# Substitutions in a nanobody against a trimeric LpxA-like family protein

The target was a trimeric LpxA-like family protein from Vibrionaceae.

Target sequence: MKSLAIVGAGGHGGVVADIASQSGFKLIDFYDDSKSIGTMVGTWIVKGCVKDLLQQQDNYAGIFVAIGHNEMRSILNEKIDPEKQITLIHPQAVVSTFANIGSGTVVMPGAIINAFAKIENGVIINSAAVIEHDCQVGNYAHVSPGAILAGNVTVGEYSWLGANCSIRQEISVGANAVVGMGAVVVENVKQATTVVGIPAKELSE

Starting nanobody, numbered sequentially rather than by an antibody scheme: QLQLVESGGGLVQAGGSMRLSCAASRNIIDFIVGWHRQAPGKQRELVAKINFRTTYYADSVKGRFTISRDNTKNTVYLQMNSLKVEDTAVYYCAAFDLETSELYWGQGTQVTVSS

Structure prediction before any mutation:
């Protein structure tokens, strides 16, 4: 019997559990610091806080950190046995056999990951996101629902690409950058900057 | 809606220190928060920002200013050391909602550095 522990009993956690149940995990337990033991997430139950899980990792075939905030997800994953960190791919995602996907990553329903894309660790490829050929998506980035990366786009670690944003081909998005919801990026985005709008421009102005 | 209230500004001598605070009306853990400033006759510029634990500083303040946050108090701080006359400005707290792409501003607090 494949068993999975999920850290984070919020909405994202519920979506991750739904995916995992379609991937052969028959026992799914939640762990969350803000929820009482016995709190229900769909048909699944919160079993304890994160510290409880960290002392029981051997009880699970896999452990998944379902936290939307990129840095928090990274910090929690650093405490998880690397051999337990799994990647979950929804059956309705379309992933090229020539793509490479790291550990601790989730690929949501309707997402497309095309040939020669490289997706690193702890990444969220959210619902209906499109990662075209030869893209690189760094550790703990979040590609929000409906975001579209054209060919040869590079996204630095910890970056947030907002829902329905579009990134032109061959663009580099630096580490810790933020692309706002619906933005259209036609120029490189410097690390640690936030861009919004059509065409996307830095918020500082 | 989110309200941001700055405090801690005032008059300080060059070489001195000052700490600004920005109190948020609700939880801001999922926000990118930061400080901007606008000197007389200048455009508003980013001074520092923090996303959880990752920080960014403008080159003009690097090594002198430190941004931090206390999520239990919904508060963001700017510790300003080794102040220079050119640091004189109105300092604004800002918060950017990652989910909605909404940007919120405080009313500003005056910092005046005298020689």
């Amino acid at each position: 019997m494949k068993s999975l522990a999920i850290v984070g009993a919020g909405g994202h956690g519920g979506v991750v559990a739904d995916i995992a149940s379609q991937s052969g995990f028959k026992l799914i337990d939640f762990y969350d610091d803000s929820k009482s033991i016995g709190t229900m997430v769909g048909t699944w139950i919160v079993k304890g806080c994160v510290k409880d899980l960290l002392q029981q990792q051997d009880n699970y075939a896999g452990i998944f950190v379902a936290i939307g905030h990129n840095e928090m997800r990274s910090i929690l994953n650093e405490k998880i046995d690397p051999e337990k960190q799994i990647t979950l791919i929804h059956p309705q995602a379309v992933v090229s056999t020539f793509a490479n996907i790291g550990s601790g990553t989730v690929v949501m329903p309707g997402a497309i990951i095309n040939a020669f894309a490289k997706i690193e660790n702890g990444v969220i490829i959210n619902s209906a996101a499109v990662i075209e050929h030869d893209c690189q998506v760094g550790n703990y980035a979040h590609v929000s629902p409906g975001a579209i990366l054209a060919g040869n786009v590079t996204v630095g670690e910890y970056s947030w690409l907002g829902a329905n944003c579009s990134i032109r081909q061959e663009i580099s998005v630096g580490a810790n950058a933020v692309v706002g919801m619906g933005a259209v990026v036609v120029e490189n985005v410097k690390q640690a900057t936030t861009v919004v709008g059509i065409p996307a421009k830095e918020l500082s102005e | 809606q989110l309200q941001l209230v700055e405090s801690g500004g005032g008059l300080v001598q060059a070489g001195g220190s000052m700490r600004l605070s920005c109190a948020a009306s609700r939880n801001i853990i999922d926000f990118i928060v930061g400080w901007h400033r606008q000197a007389p006759g200048k455009q508003r510029e980013l001074v520092a920002k923090i996303n959880f634990r990752t920080t960014y500083y403008a080159d003009s303040v690097k090594g002198r200013f430190t941004i931090s946050r206390d999520n239990t108090k919904n508060t963001v701080y700017l510790q300003m050391n080794s102040l220079k006359v050119e640091d004189t400005a109105v300092y604004y707290c800002a918060a950017f909602d990652l989910e909605t792409s909404e940007l919120y501003w405080g009313q500003g607090t005056q910092v005046t550095v005298s020689s």

All structures and binding effects described here were computed, not measured in experiments.

## T54Y+F96H+L98W

T54Y+F96H+L98W was a large predicted loss for binding against the starting nanobody, which remained the working design. In CDR3, F96 had packed against target V178, T194, V196 and L203, and L98 against target W160 and V178. In CDR2, T54 had hydrogen-bonded to target E71. The candidate had no reliable pose, so added bulk and polarity were only possible explanations.

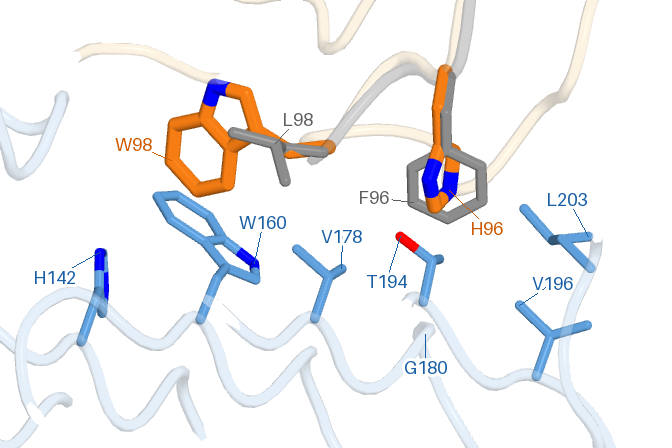
L98W+F96H overlaid on the earlier pose near target W160, V178 and V196, with old side chains gray, new ones orange and target residues blue. Here and below, any dashes link polar atoms that lie close in one sampled model; the text counts only contacts that most of the models share.

## D30N+F52M+T100L

The modelled outcome of D30N+F52M+T100L was a loss of binding to the target. Binder D30 and T100 had been peripheral, whereas F52 in CDR2 had lain against target H69, E71, M72 and I75. Flexible methionine may have replaced that flat ring poorly, although the new contacts were uncertain.

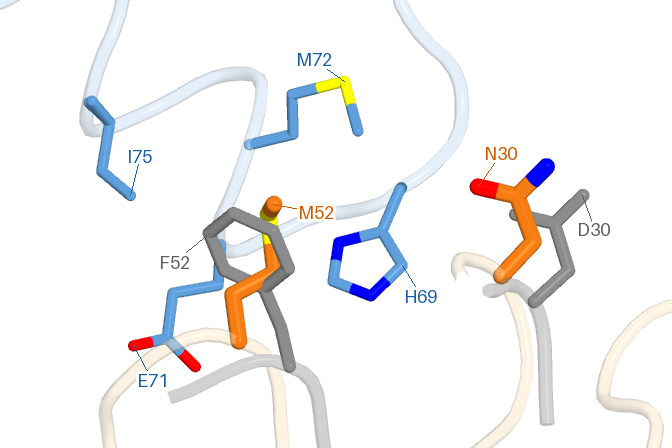
F52M+D30N beside target H69, E71, M72 and I75.

## F52L+T54V

Under F52L+T54V, interaction with the target was predicted to be disfavoured. The binder gave up both its ring against the target's E71–I75 helix and the hydroxyl that had bonded to E71. Either could have mattered, and no dependable structure emerged.

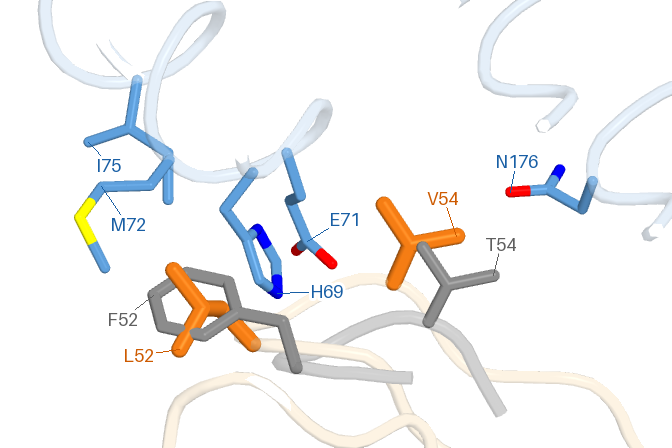
F52L+T54V near target E71, M72, I75 and N176.

## N51I+F52S

N51I+F52S probably impaired binding, according to the prediction. Binder N51 had hydrogen-bonded to target H69, while isoleucine instead packed against target N176 and A192. Of the phenylalanine's partners, little S52 kept only target E71. The new packing apparently did not repay these losses.

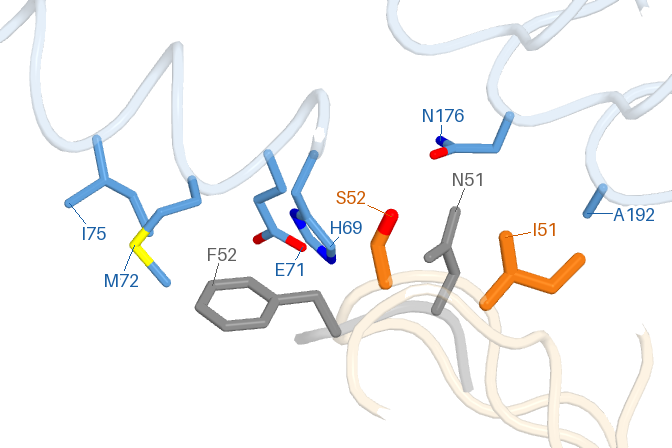
F52S+N51I with target H69, E71, N176 and A192.

## I29T+S101N

I29T+S101N was best thought of as a large downgrade to predicted binding. I29 in CDR1 had rested on target M72, and S101 in CDR3 had hydrogen-bonded to the backbone of target M181. Threonine offered less hydrophobic surface and asparagine a different bonding geometry, but without a trustworthy pose both explanations stayed tentative.

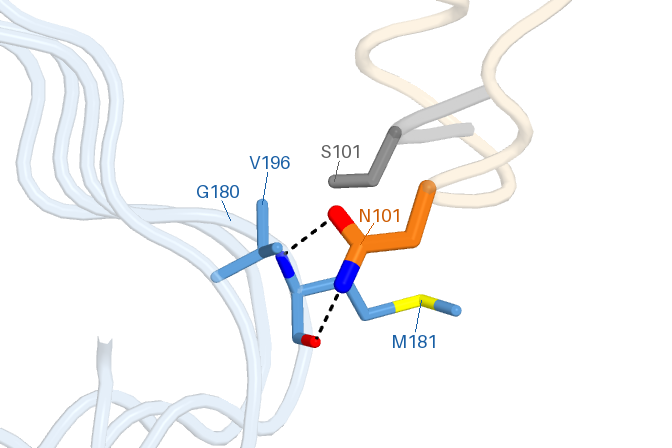
S101N beside target G180, M181 and V196.

## R53Y+T54V+L98E

On a quick pass, R53Y+T54V+L98E seemed to hurt predicted binding badly. Binder R53 had touched target I75 and, like T54, bonded to target E71. The candidate could not be placed reliably, though putting a carboxylate where L98 had met the target's hydrophobic W160 and V178 was a plausible cost.

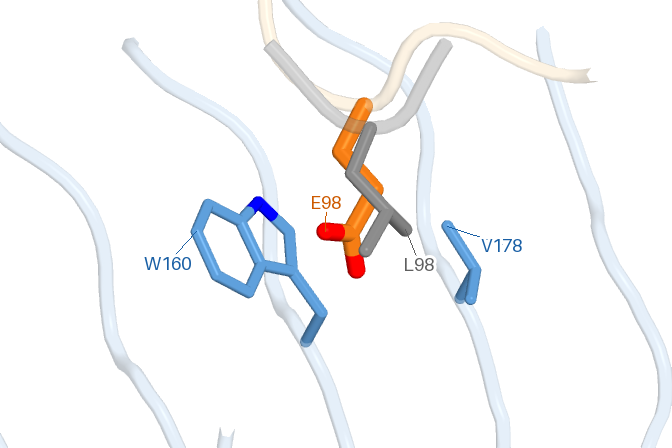
L98E beside target W160 and V178.

## K49H+R53N+S101Q

K49H+R53N+S101Q was a large loss for computed binding. The original residues had hydrogen-bonded to target A192, E71 and M181, respectively. Changing side-chain length at binder positions 49 and 101 may have spoiled their bonds to the target backbone, but the new arrangement was unresolved.

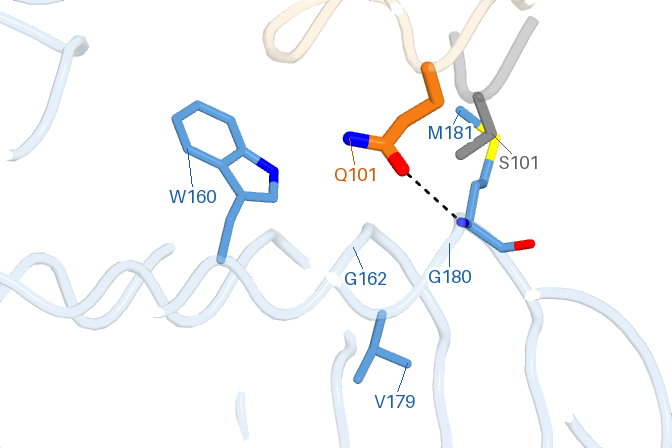
S101Q near target W160, G180 and M181.

## D30K+K49M+F52R

The predicted outcome of D30K+K49M+F52R was a severe loss of binding. Methionine lacked the amine for bonding to target A192, arginine put charge where F52 had packed, and lysine reversed the charge near target H69. With no credible pose, these possible costs could not be separated.

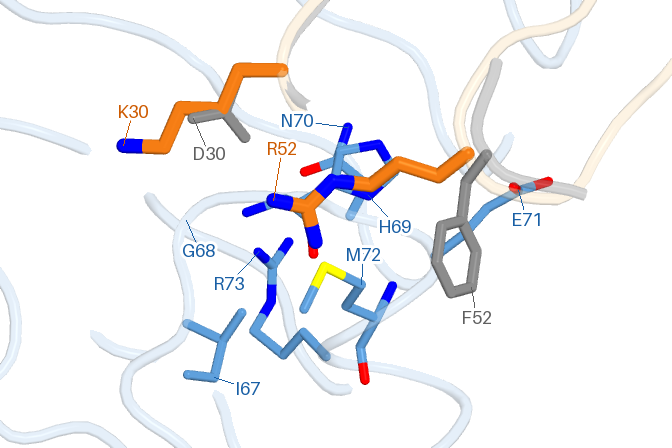
F52R+D30K overlaid on the earlier pose near target H69, E71 and M72.

## I29L+D30Y+L98I

Under I29L+D30Y+L98I, interaction with the target was predicted to be favoured, and this candidate became the working design. D30 in CDR1 had only grazed target H69. Tyrosine packed against target G68, H69 and W160 and hydrogen-bonded to the H69 backbone. Binder L29 kept target M72 and added H69, while I98 preserved leucine's packing but lost its backbone bond to target W160. Binder R53 also loosened from the target helix.

A polar-tipped ring reaching between the target's aromatic residues was the likeliest benefit, although D30Y was not tested alone.

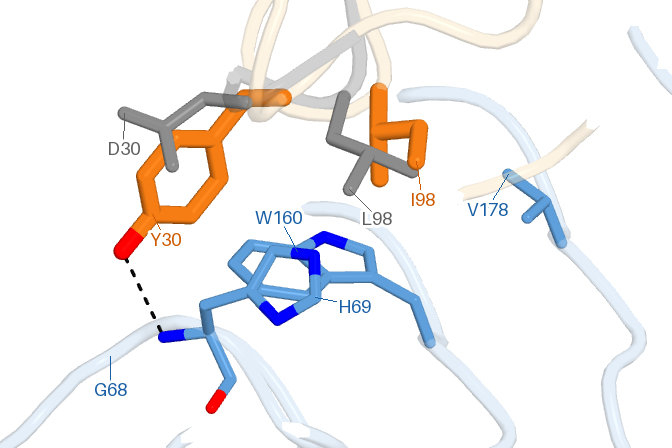
L98I+D30Y with target G68, H69, W160 and V178.

## L29H+Y30Q+R53H

In the model, L29H+Y30Q+R53H probably impaired binding greatly. Binder R53 was by now marginal, so the likelier cause was placing more polar side chains where L29 and Y30 had covered target H69, M72 and W160. No firm pose was available to confirm this.

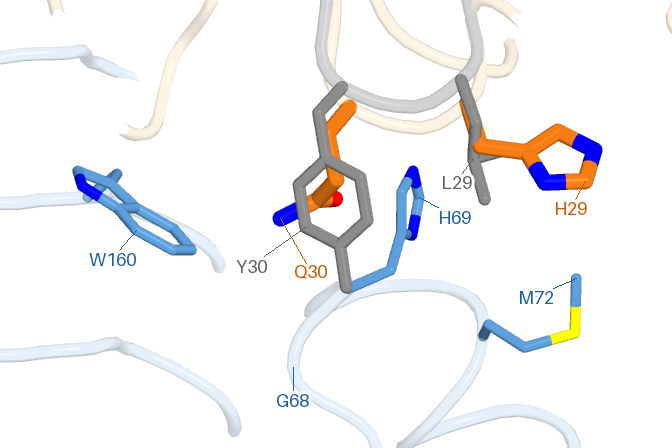
Y30Q+L29H near target G68, H69, M72 and W160.

## R53E+T100F

R53E+T100F could be thought of as neutral for predicted binding, and was not kept. Binder R53 had only brushed target E71 and I75, and glutamate made no lasting contact. F100, like threonine, merely skimmed target M181. Both positions appeared peripheral, and new contacts between binder H36 and target E205 brought no evident net benefit.

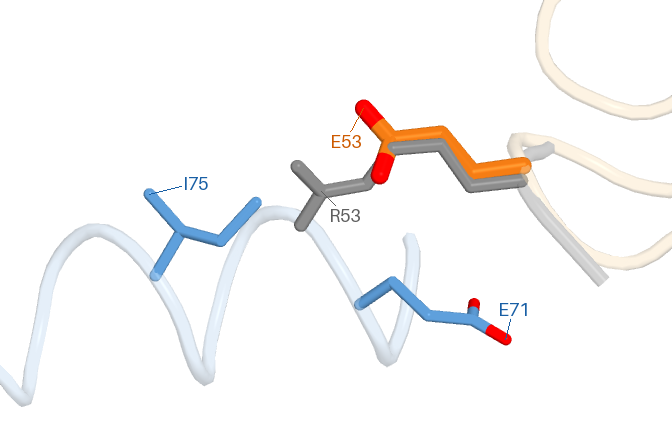
R53E near target E71 and I75.

## Y30L+T54I+I98L

At a glance, Y30L+T54I+I98L seemed binding-neutral in the prediction, leaving the working design unchanged. Binder L30 still packed against target H69 and W160 but lost tyrosine's hydrogen bond and G68 contact. Binder I54 settled on target N176, L98 regained the backbone bond to target W160, and N51 and R53 renewed contacts. These gains may have offset the missing ring.

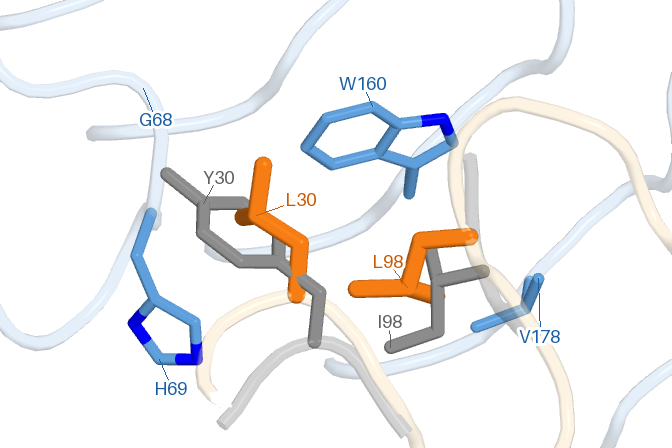
Y30L+I98L with target G68, H69, W160 and V178.

## Y30K+S101D

Y30K+S101D was a heavy loss for modelled binding. Binder K30 scarcely reached target H69, giving up tyrosine's packing and hydrogen bond, while L29 and F96 also shed contacts. Binder D101 kept the bond to target M181 and packed against G180 and M181. That pointed toward position 30, although burying aspartate's charge might also have been costly.

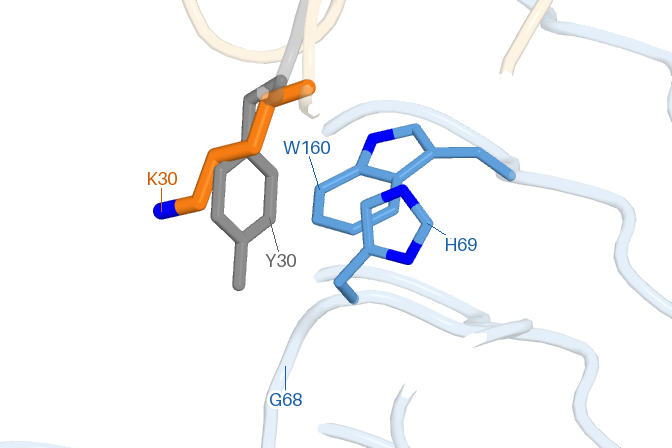
Y30K beside target G68, H69 and W160.

## T54V+Y56V

The computed outcome of T54V+Y56V was a gain in binding, and both substitutions entered the working design. Binder T54 had by then only light contact with target E71 and N176, whereas valine packed against N176. Binder Y56 had lacked a stable partner, and V56 just reached target A192. Binder N51 gained bonds to the target backbone at N176 and A192, while F52 lost target H69, E71 and M72.

The compact valines may have let CDR2 settle toward target N176. T54V had also appeared in losing candidates, so its value could have depended on its partners.

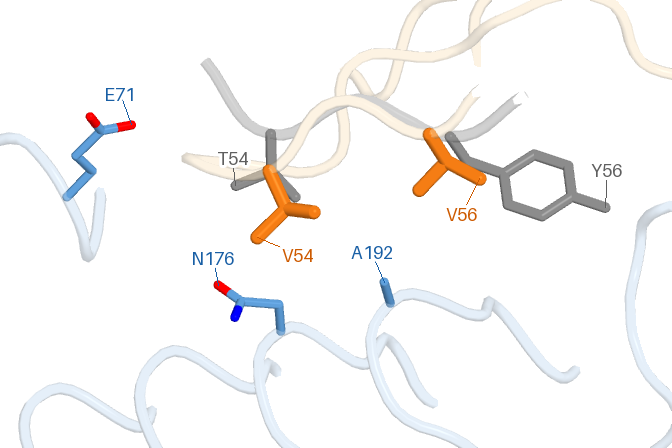
T54V+Y56V near target E71, N176 and A192.

## I32V+E99R

Under I32V+E99R, interaction with the target was expected to be favoured, and the pair was carried forward. In CDR1, I32 had packed against target V178, while the shorter valine only brushed V178 and T194. Binder R99 lay against target W160, as glutamate had. Binder F52 recovered its lost contacts, and N51 gave up its new ones.

Arginine may have suited the electron-rich indole through a cation–π interaction, or valine may have allowed a better overall fit. Neither was tested separately.

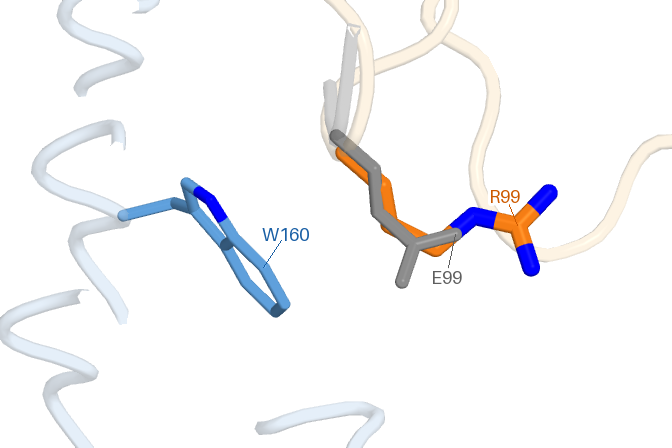
E99R beside target W160.

## S101I+L103V

S101I+L103V probably impaired binding severely, as modelled. Binder I101 packed against target G180 and M181 but had no hydroxyl to keep serine's backbone partner. Shortening binder L103 removed its contact with target L203. Extra hydrophobic packing at position 101 apparently could not cover these losses.

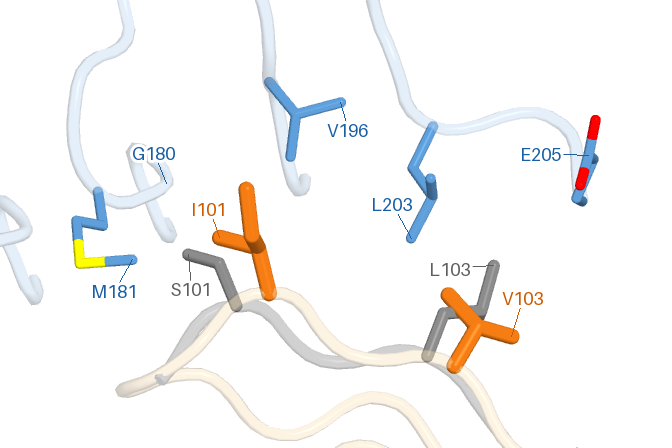
S101I+L103V with target G180, M181 and L203.

## L29N+Y30L

L29N+Y30L amounted to a major downgrade to predicted binding and was not kept. Binder L29 had packed against target H69 and M72, bonding to H69 through its backbone, but asparagine hardly touched H69. Binder L30 retained only target H69, and F52 lost the target helix. Since Y30L had appeared in a neutral candidate, L29N or the absence of compensating substitutions may have made the difference.

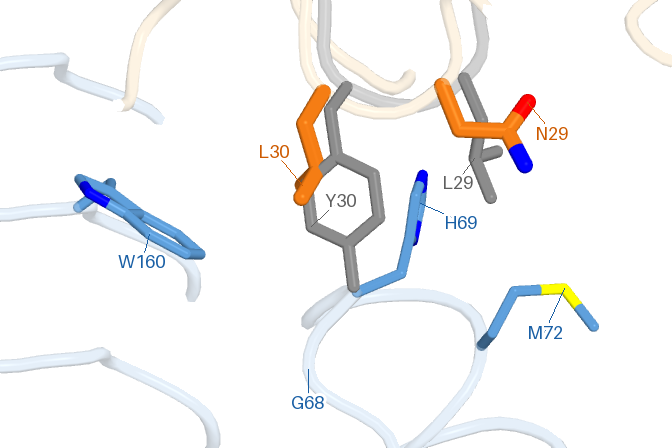
Y30L+L29N near target G68, H69, M72 and W160.

## I29L+D30Y+I32V+T54V+Y56V+L98I+E99R

The best design overall combined these substitutions and was predicted to bind far better than the starting nanobody, with a confidently modelled interface.

Final sequence: QLQLVESGGGLVQAGGSMRLSCAASRNILYFVVGWHRQAPGKQRELVAKINFRVTVYADSVKGRFTISRDNTKNTVYLQMNSLKVEDTAVYYCAAFDIRTSELYWGQGTQVTVSS

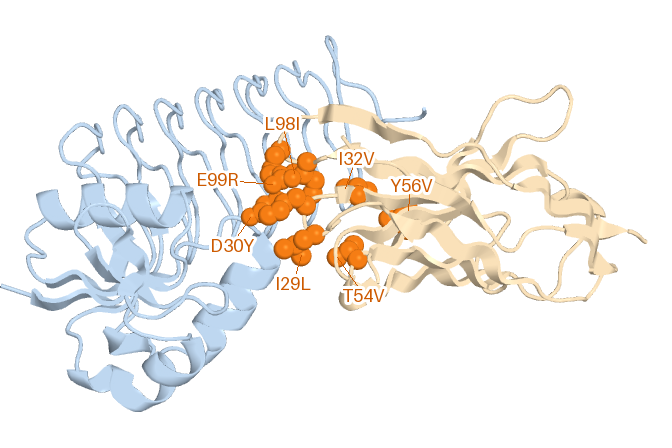
The final complex, with the target pale blue, the binder pale orange and side chains that differ from the start as orange spheres.

## What the predictions favoured against this target

Around target H69 and the adjoining helix, the predictions favoured leucine at binder position 29, phenylalanine at 52, and a tyrosine at 30 that also reached target W160. Every candidate replacing F52 fared worse, though each carried other substitutions. In CDR2, compact V54 met target N176, and K49 bonded to the target backbone at A192.

In CDR3, they favoured hydrophobic F96, I98 and L103 over the target surface formed by W160, V178, V196 and L203, with leucine also plausible at 98. Binder R99 lay against target W160, and the small hydroxyl side chain of S101 bonded to the target backbone at M181. Binder positions 53 and 100 appeared more tolerant.

The combinations to avoid, by these predictions, put polar residues at binder position 29, lysine or glutamine at 30, or charge at 98, or else replaced K49, F52, F96 or S101, or shortened L103. Because substitutions always came in groups, each single-position preference remained an inference.